Designing a nanobody against a Vibrionaceae ABM domain protein

The target is an ABM domain-containing protein from Vibrionaceae.

Target sequence: MLSVVAFITPKSEFYAECKQKAEGILTATRGEAGCLRFELYENKAKDQLILVENWVDQAALDEHYSQPYITPIFEFYKTALTQEPQIHKMINVEG

Starting nanobody, numbered sequentially along the chain: QVQLQESGGGLVQPGGSLRLSCAASGTIYPQPYMGWYRQAPGKERELVASILADILEFYAESVEGRFTISRDNVKNTLYLQMNSLKPEDTAMYYCRDNLDDSWGQGTQVTVSS

Predicted starting complex, target first:
């Protein structure tokens, strides 16, 4: 199981559209065979989008990035973000 | 475990070009989020360019329009085409797997007349 968190920091003028595009893929992403969790959050300041994800394995995550519905989101994000996405693999700290 | 090996650095005159390569091994699958970083003497390591899913590219402002990131997913190799090189581009250049936080050993680029 692969656990991932992604931080997306839109330019303020594009925040709503960046959020809408991420919202638009939630159902399709959760329908992918290798998707175990895909949840979209925003911080209280509403200037950062946060995805919390679980995938069966690395191949499942790679398949997600290859989906045709990802392309238009990433084309938009090219000019809509203040910085590159910050994406981290996580290891569960049991306790 | 992903292992990264850079090549293609060297000495070049201002206005010249170089192409850096980074071969990834220890995996049979392309890594979805890769980047080039550089460190000049006495400075912090900085992003030069990154690519996510072969679509989402980012460039440092200082290199935009001059440098191009790309990759060959069959060879599992990341490239940095560097054109119109300036003395300010002199640095050690590192390949990084941004998702696994893995780094190569670096390749030196020196731009001098």
């Amino acid at each position: 199981m692969l656990s991932v968190v992604a931080f997306i920091t839109p330019k303020s003028e594009f925040y709503a559209e960046c959020k809408q595009k991420a919202e638009g893929i939630l159902t399709a992403t959760r329908g992918e065979a290798g998707c175990l969790r895909f949840e979209l959050y925003e911080n209280k300041a509403k200037d950062q989008l946060i995805l919390v994800e679980n995938w069966v394995d690395q191949a499942a995550l790679d398949e997600h990035y290859s989906q045709p519905y990802i392309t238009p989101i990433f084309e938009f994000y090219k000019t809509a973000l203040t910085q590159e996405p910050q994406i981290h693999k996580m290891i569960n700290v049991e306790g | 475990q992903v292992q990264l090996q850079e090549s293609g650095g060297g000495l070049v005159q201002p206005g010249g070009s170089l192409r850096l390569s980074c071969a990834a091994s220890g995996t049979i699958y392309p890594q979805p989020y890769m980047g080039w970083y550089r460190q000049a003497p006495g400075k912090e390591r900085e992003l030069v360019a990154s690519i996510l899913a072969d679509i989402l590219e980012f460039y440092a402002e200082s290199v935009e329009g001059r440098f191009t990131i790309s990759r060959d997913n069959v060879k599992n190799t990341l490239y940095l085409q560097m054109n119109s090189l300036k003395p300010e581009d002199t640095a050690m250049y590192y390949c990084r797997d941004n998702l696994d936080d893995s780094w190569g050993q670096g390749t030196q680029v020196t731009v001098s007349s």

All structures and binding outcomes here are computed predictions, and none has been measured.

Mutant 1. The binder's P32, in CDR1, rests on target Y65, and its F58, in CDR2, lies against target L81, Q83, E84 and P85. What does P32→F/F58→L do? Result: Computed binding goes down sharply, with no reliable bound structure. Losing either proline's rigidity or the ring at 58 could be responsible. The start remains the working design.

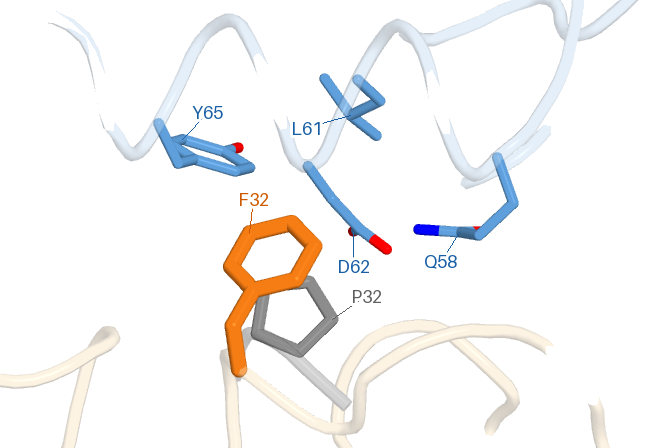
P32→F is overlaid on the earlier pose near target Q58, L61, D62 and Y65, with the old side chain gray, the new one orange and target residues blue. The close-ups each come from a single predicted structure, whose polar contacts are dashed; the text follows the consensus of the predictions, so the two can differ.

Mutant 2. In CDR2, the binder's L52 sits against the target's helical aromatics Y65 and F74. How does L52→Y fare among them? Result: Predicted affinity decreases greatly, and the model cannot place the binder with confidence. Tyrosine may be the wrong shape for this hydrophobic spot.

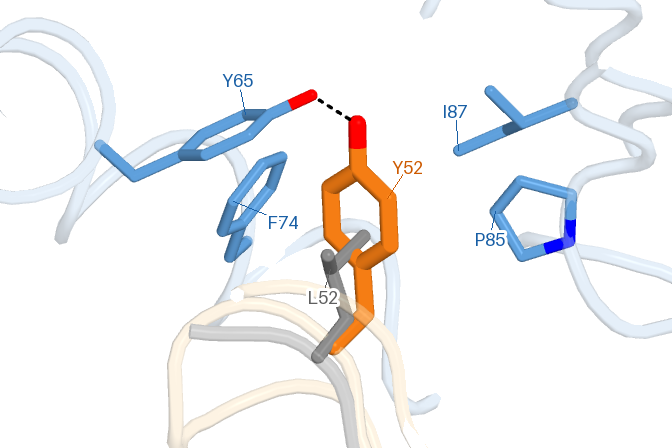
L52→Y is shown with target Y65, F74, P85 and I87.

Mutant 3. Near L52, the binder's I55 touches target T71, F74 and E75. What happens with L52→I/I55→M, which keeps both positions hydrophobic? Result: Predicted binding is much weaker, and no dependable pose emerges. Hydrophobicity alone seems insufficient, though either edit could be at fault.

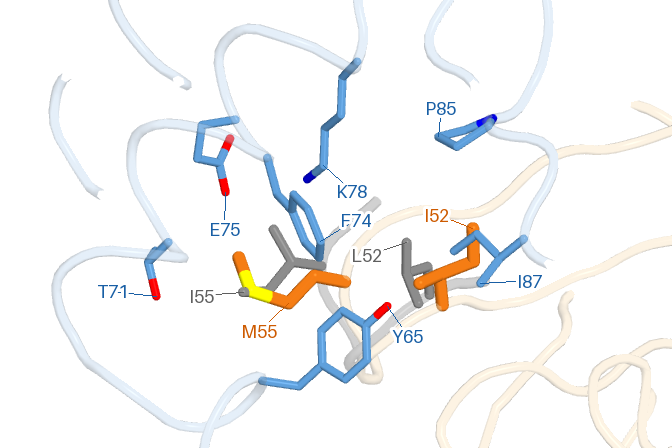
L52→I/I55→M appears with target Y65, T71, F74, E75, K78, P85 and I87.

Mutant 4. The binder's L56 covers target F74, Y77, K78 and P85, continuing the CDR2 patch that includes L52. What follows from L52→V/L56→Q? Result: Computed binding goes down steeply, leaving the pose uncertain. Shortening one leucine and making the other polar probably erodes the patch, but the effects cannot be separated.

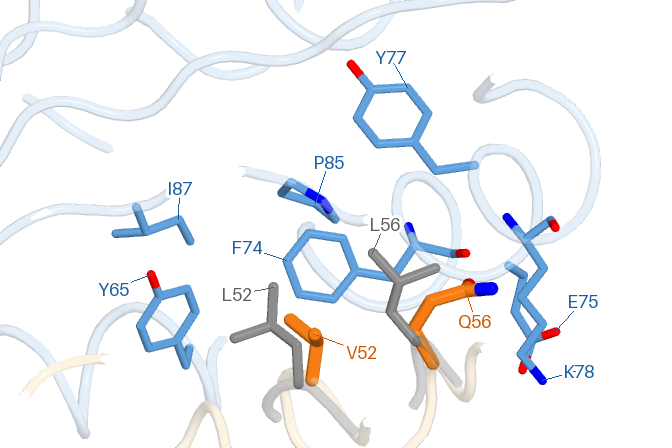
L52→V/L56→Q is overlaid on the earlier pose beside target Y65, F74, Y77, K78 and P85.

Mutant 5. L52→F sets a ring without a hydroxyl where leucine meets target Y65 and F74. How does it compare? Result: Predicted affinity decreases greatly, again without a trustworthy complex. Tyrosine's hydroxyl is therefore unlikely to be the whole problem, and the site appears to favor leucine's size and shape.

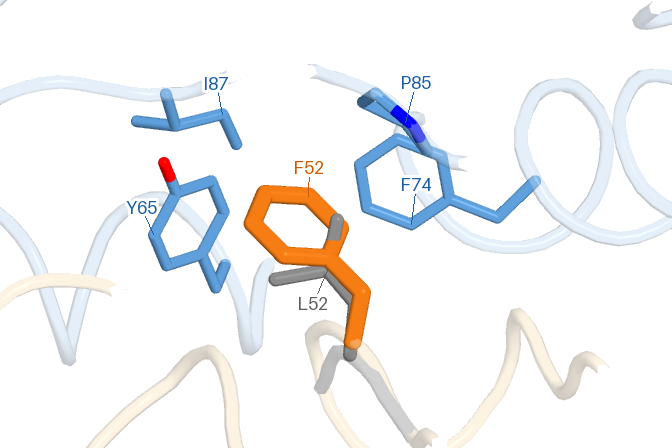
L52→F is drawn among target Y65, F74, P85 and I87.

Mutant 6. The binder's Q31, in CDR1, has no consistent contact with the target. What does Q31→K change? Result: Predicted binding is stronger. K31 lies against target D62 and forms a salt bridge with it, while binder Y29 gains contact with target D62 and a hydrogen bond to E63. A positive charge likely suits this acidic helix, outweighing contacts lost by binder Y33, L47 and A53. This becomes the working design.

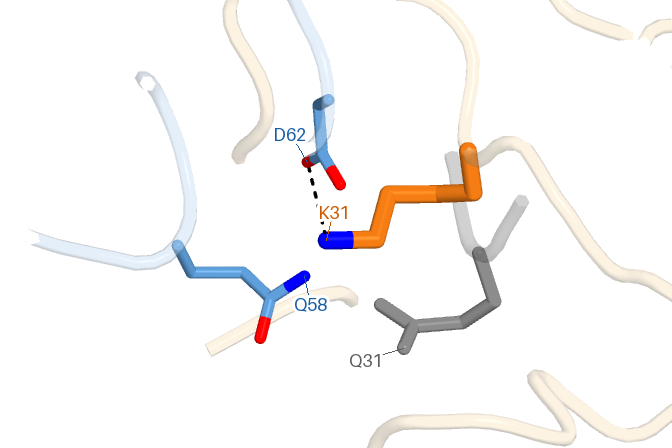
Q31→K is shown near target Q58 and D62.

Mutant 7. The binder's I55 now lies along target T71, F74, E75 and K78. What is the effect of the larger side chain in I55→W? Result: Computed binding goes down a long way, and no convincing pose is found. Tryptophan may fit this helix surface less well than isoleucine.

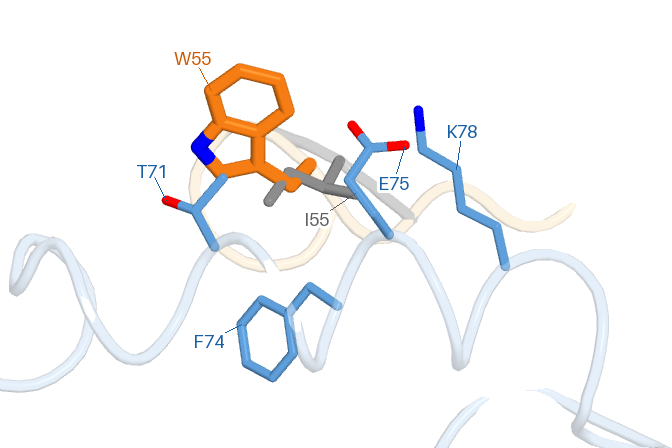
I55→W appears beside target T71, F74, E75 and K78.

Mutant 8. In CDR1, the binder's Y29 touches target D62 and hydrogen-bonds to E63, while its M34 makes no lasting contact. What comes of Y29→S/M34→L? Result: Predicted affinity is about unchanged, so the working design stays. Neither new residue engages the target. Binder L99 gains target L61 and Y65, while binder K31 and L52 lose some packing. Y29's contacts appear dispensable here.

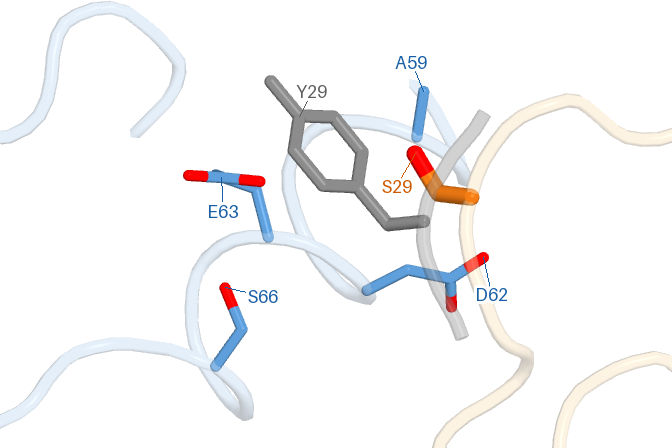
Y29→S is shown with target A59, D62, E63 and S66.

Mutant 9. The binder's Y33, in CDR1, rests on the target's loop residue E84 and hydrogen-bonds to it, and I55 follows the helix around target F74. How does Y33→D/I55→V fare? Result: Predicted binding is far weaker, with no reliable pose. Aspartate could repel target E84, and valine offers less packing surface, so either may contribute.

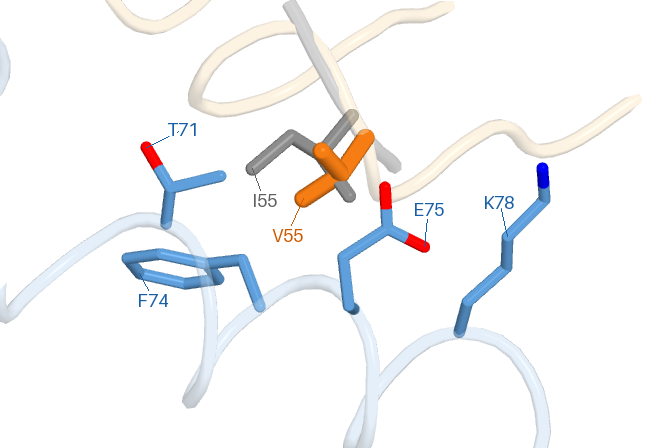
I55→V is drawn with target T71, F74, E75 and K78.

Mutant 10. Y33→K/I55→W replaces the same residues, putting a positive charge where tyrosine meets target E84. What happens? Result: Computed binding goes down sharply, and the binder's placement is unresolved. I55→W causes a large predicted loss alone, so this says little about lysine at 33.

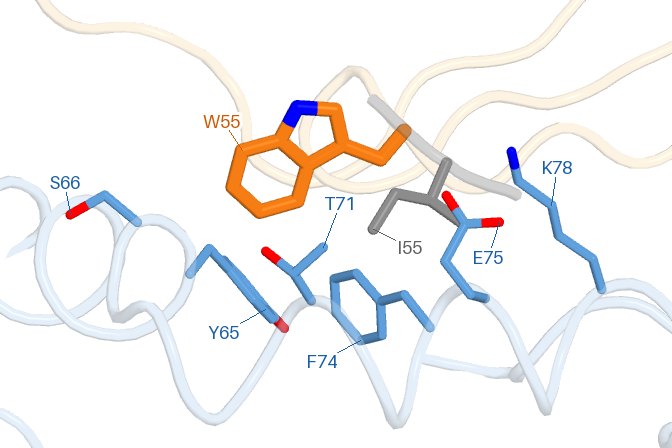
I55→W appears with target Y65, S66, T71, F74, E75 and K78.

Mutant 11. The binder's T27, in CDR1, only grazes target D62, while L52 now contacts target Y65, F74, P85 and I87. What does T27→V/L52→Y do in this setting? Result: Predicted affinity decreases greatly, and no credible complex forms. L52→Y is the likely cause, given its earlier outcome alone.

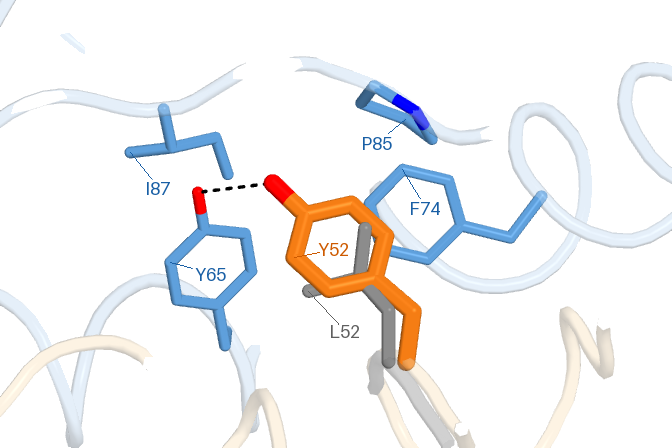
L52→Y is shown among target Y65, F74, P85 and I87.

Mutant 12. In CDR3, the binder's N98 has no stable contact, while D100 touches target Q58 and forms a salt bridge with target K89. How does N98→K/D100→N shift the balance? Result: Computed binding goes up. K98 forms a salt bridge with target E84, while N100 keeps Q58 but loses the ionic pairing with K89. Binder Y33 regains a hydrogen bond to the target's P85 backbone. The new charge pair plausibly drives the gain, though neither edit is tested alone. Both enter the working design.

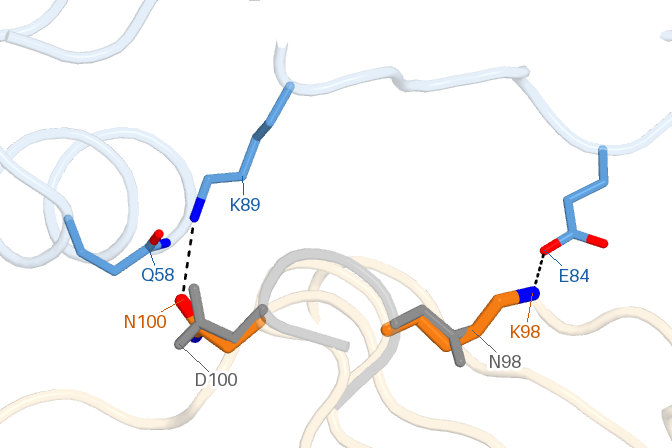
N98→K/D100→N is drawn with target Q58, E84 and K89.

Mutant 13. The binder's P32 meets target D62 and Y65, and L56 spans target F74, Y77, K78 and P85. What follows from P32→L/L56→V? Result: Predicted binding is weaker. L32 adds target L61, but V56 no longer reaches Y77 or K78, and binder K31 loses its salt bridge. Shorter reach at 56, a shifted CDR1, or both could explain this.

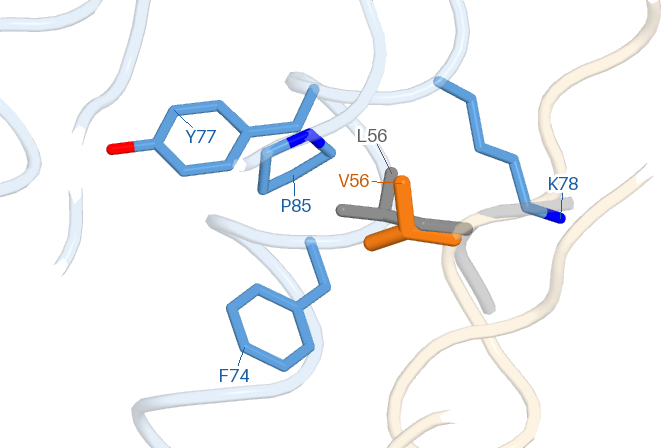
L56→V appears beside target F74, Y77, K78 and P85.

Mutant 14. Y29→N/L56→I alters the binder's hydrogen-bond partner for target E63 and rebranches the leucine lying on target F74, Y77, K78 and P85. How does it compare? Result: Predicted affinity decreases. N29 makes no persistent contact, I56 misses target Y77, and binder I55 and F58 lose some packing. Since mutant 8 tolerates losing Y29, L56→I is the likelier cause.

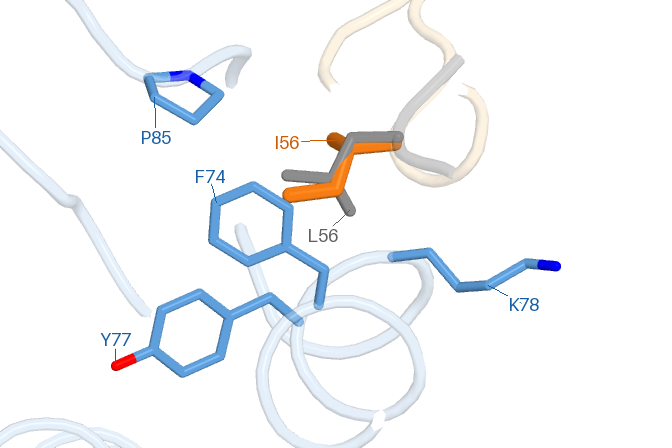
L56→I is shown with target F74, Y77, K78 and P85.

Mutant 15. The binder's F58 covers the target loop at Q83, E84 and P85. What is the effect of F58→I, hydrophobic but not aromatic? Result: Computed binding goes down steeply. I58 retains only target E84, and binder L99 loses a backbone hydrogen bond to target K89. A broad, flat ring probably covers this loop better.

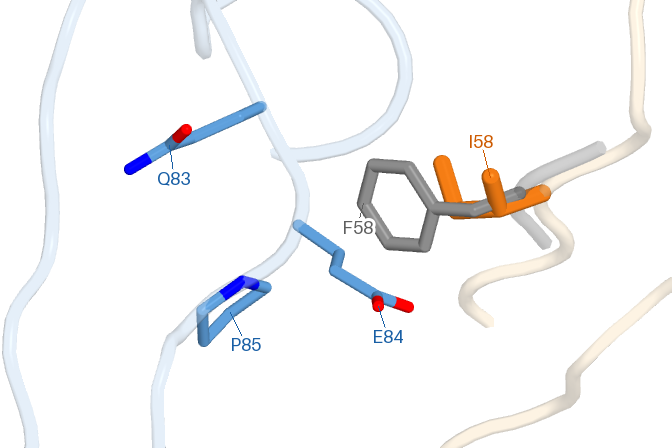
F58→I is drawn against target Q83, E84 and P85.

Mutant 16. The binder's D54, in CDR2, makes no regular contact. Its L99, in CDR3, touches target L61, Y65 and I87 and has a backbone hydrogen bond to K89. What does D54→G/L99→I do? Result: Predicted binding is stronger, and both edits join the working design. G54 remains out of contact, I99 lies on the target strand at I87 and K89, and binder N100 gains a hydrogen bond to target Q58. The contacts do not clearly explain the gain. Isoleucine may suit the strand, or glycine may ease the CDR2 turn.

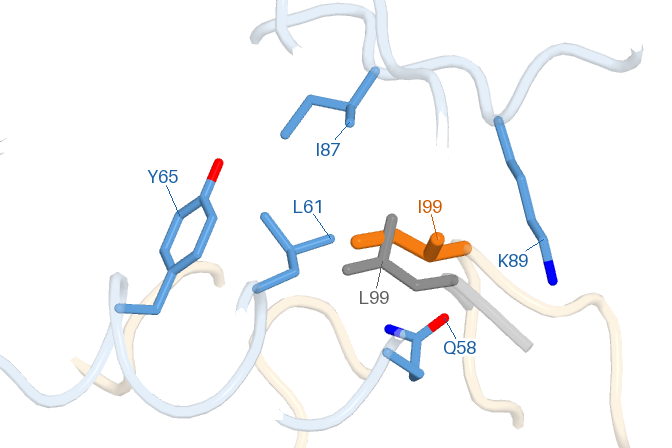
L99→I appears with target Q58, L61, Y65, I87 and K89.

Mutant 17. The binder's F58 now rests on target E84 and P85. How does F58→R fare beside that glutamate? Result: Predicted affinity decreases. R58 only brushes E84 and forms no salt bridge, while binder Y33 and L56 lose some packing. As with isoleucine, losing the ring's coverage is the probable cost.

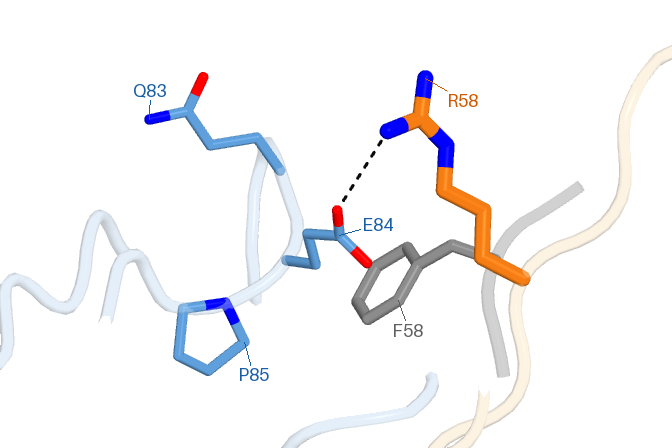
F58→R is shown near target Q83, E84 and P85.

The best design overall is mutant 16, carrying Q31→K/D54→G/N98→K/L99→I/D100→N. Its predicted binding is much stronger than the start's, and its interface is modelled with confidence.

Final sequence: QVQLQESGGGLVQPGGSLRLSCAASGTIYPKPYMGWYRQAPGKERELVASILAGILEFYAESVEGRFTISRDNVKNTLYLQMNSLKPEDTAMYYCRDKINDSWGQGTQVTVSS

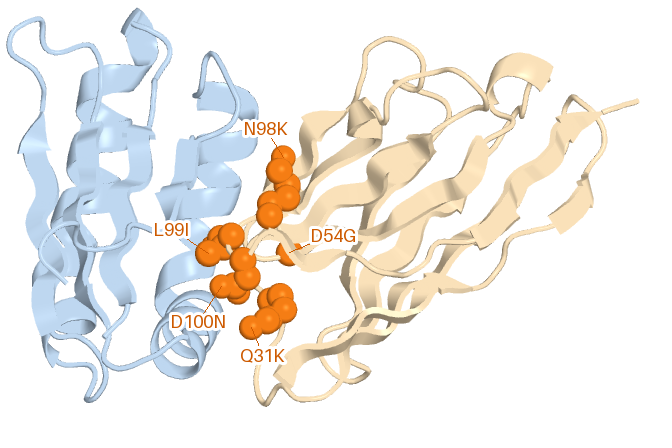
The final complex shows the target in pale blue and the binder in pale orange, with side chains that differ from the start as orange spheres.

The predictions favor a closely fitted hydrophobic CDR2. Binder L52 belongs against target Y65, F74, P85 and I87, with binder I55 and L56 along the helix bearing target F74 and K78, and binder F58's ring on target E84 and P85. They also favor keeping binder P32 on target Y65 and binder Y33 hydrogen-bonded to target E84, although those two are only changed alongside other edits.

Around this core, the predictions favor lysines facing acidic target residues: binder K31 at D62 and, less directly shown, binder K98 at E84. Binder I99 and N100 suit target I87, K89 and Q58, with G54 carried along, though none is tested alone. Binder Y29 appears optional.

The edits to avoid, on these predictions, are aromatics at binder position 52, tryptophan at 55 and removal of the ring at 58, even for a charge complementary to the target. Conservative aliphatic swaps at 52, 55 and 56 also look risky, since every mutant containing one has weaker predicted binding.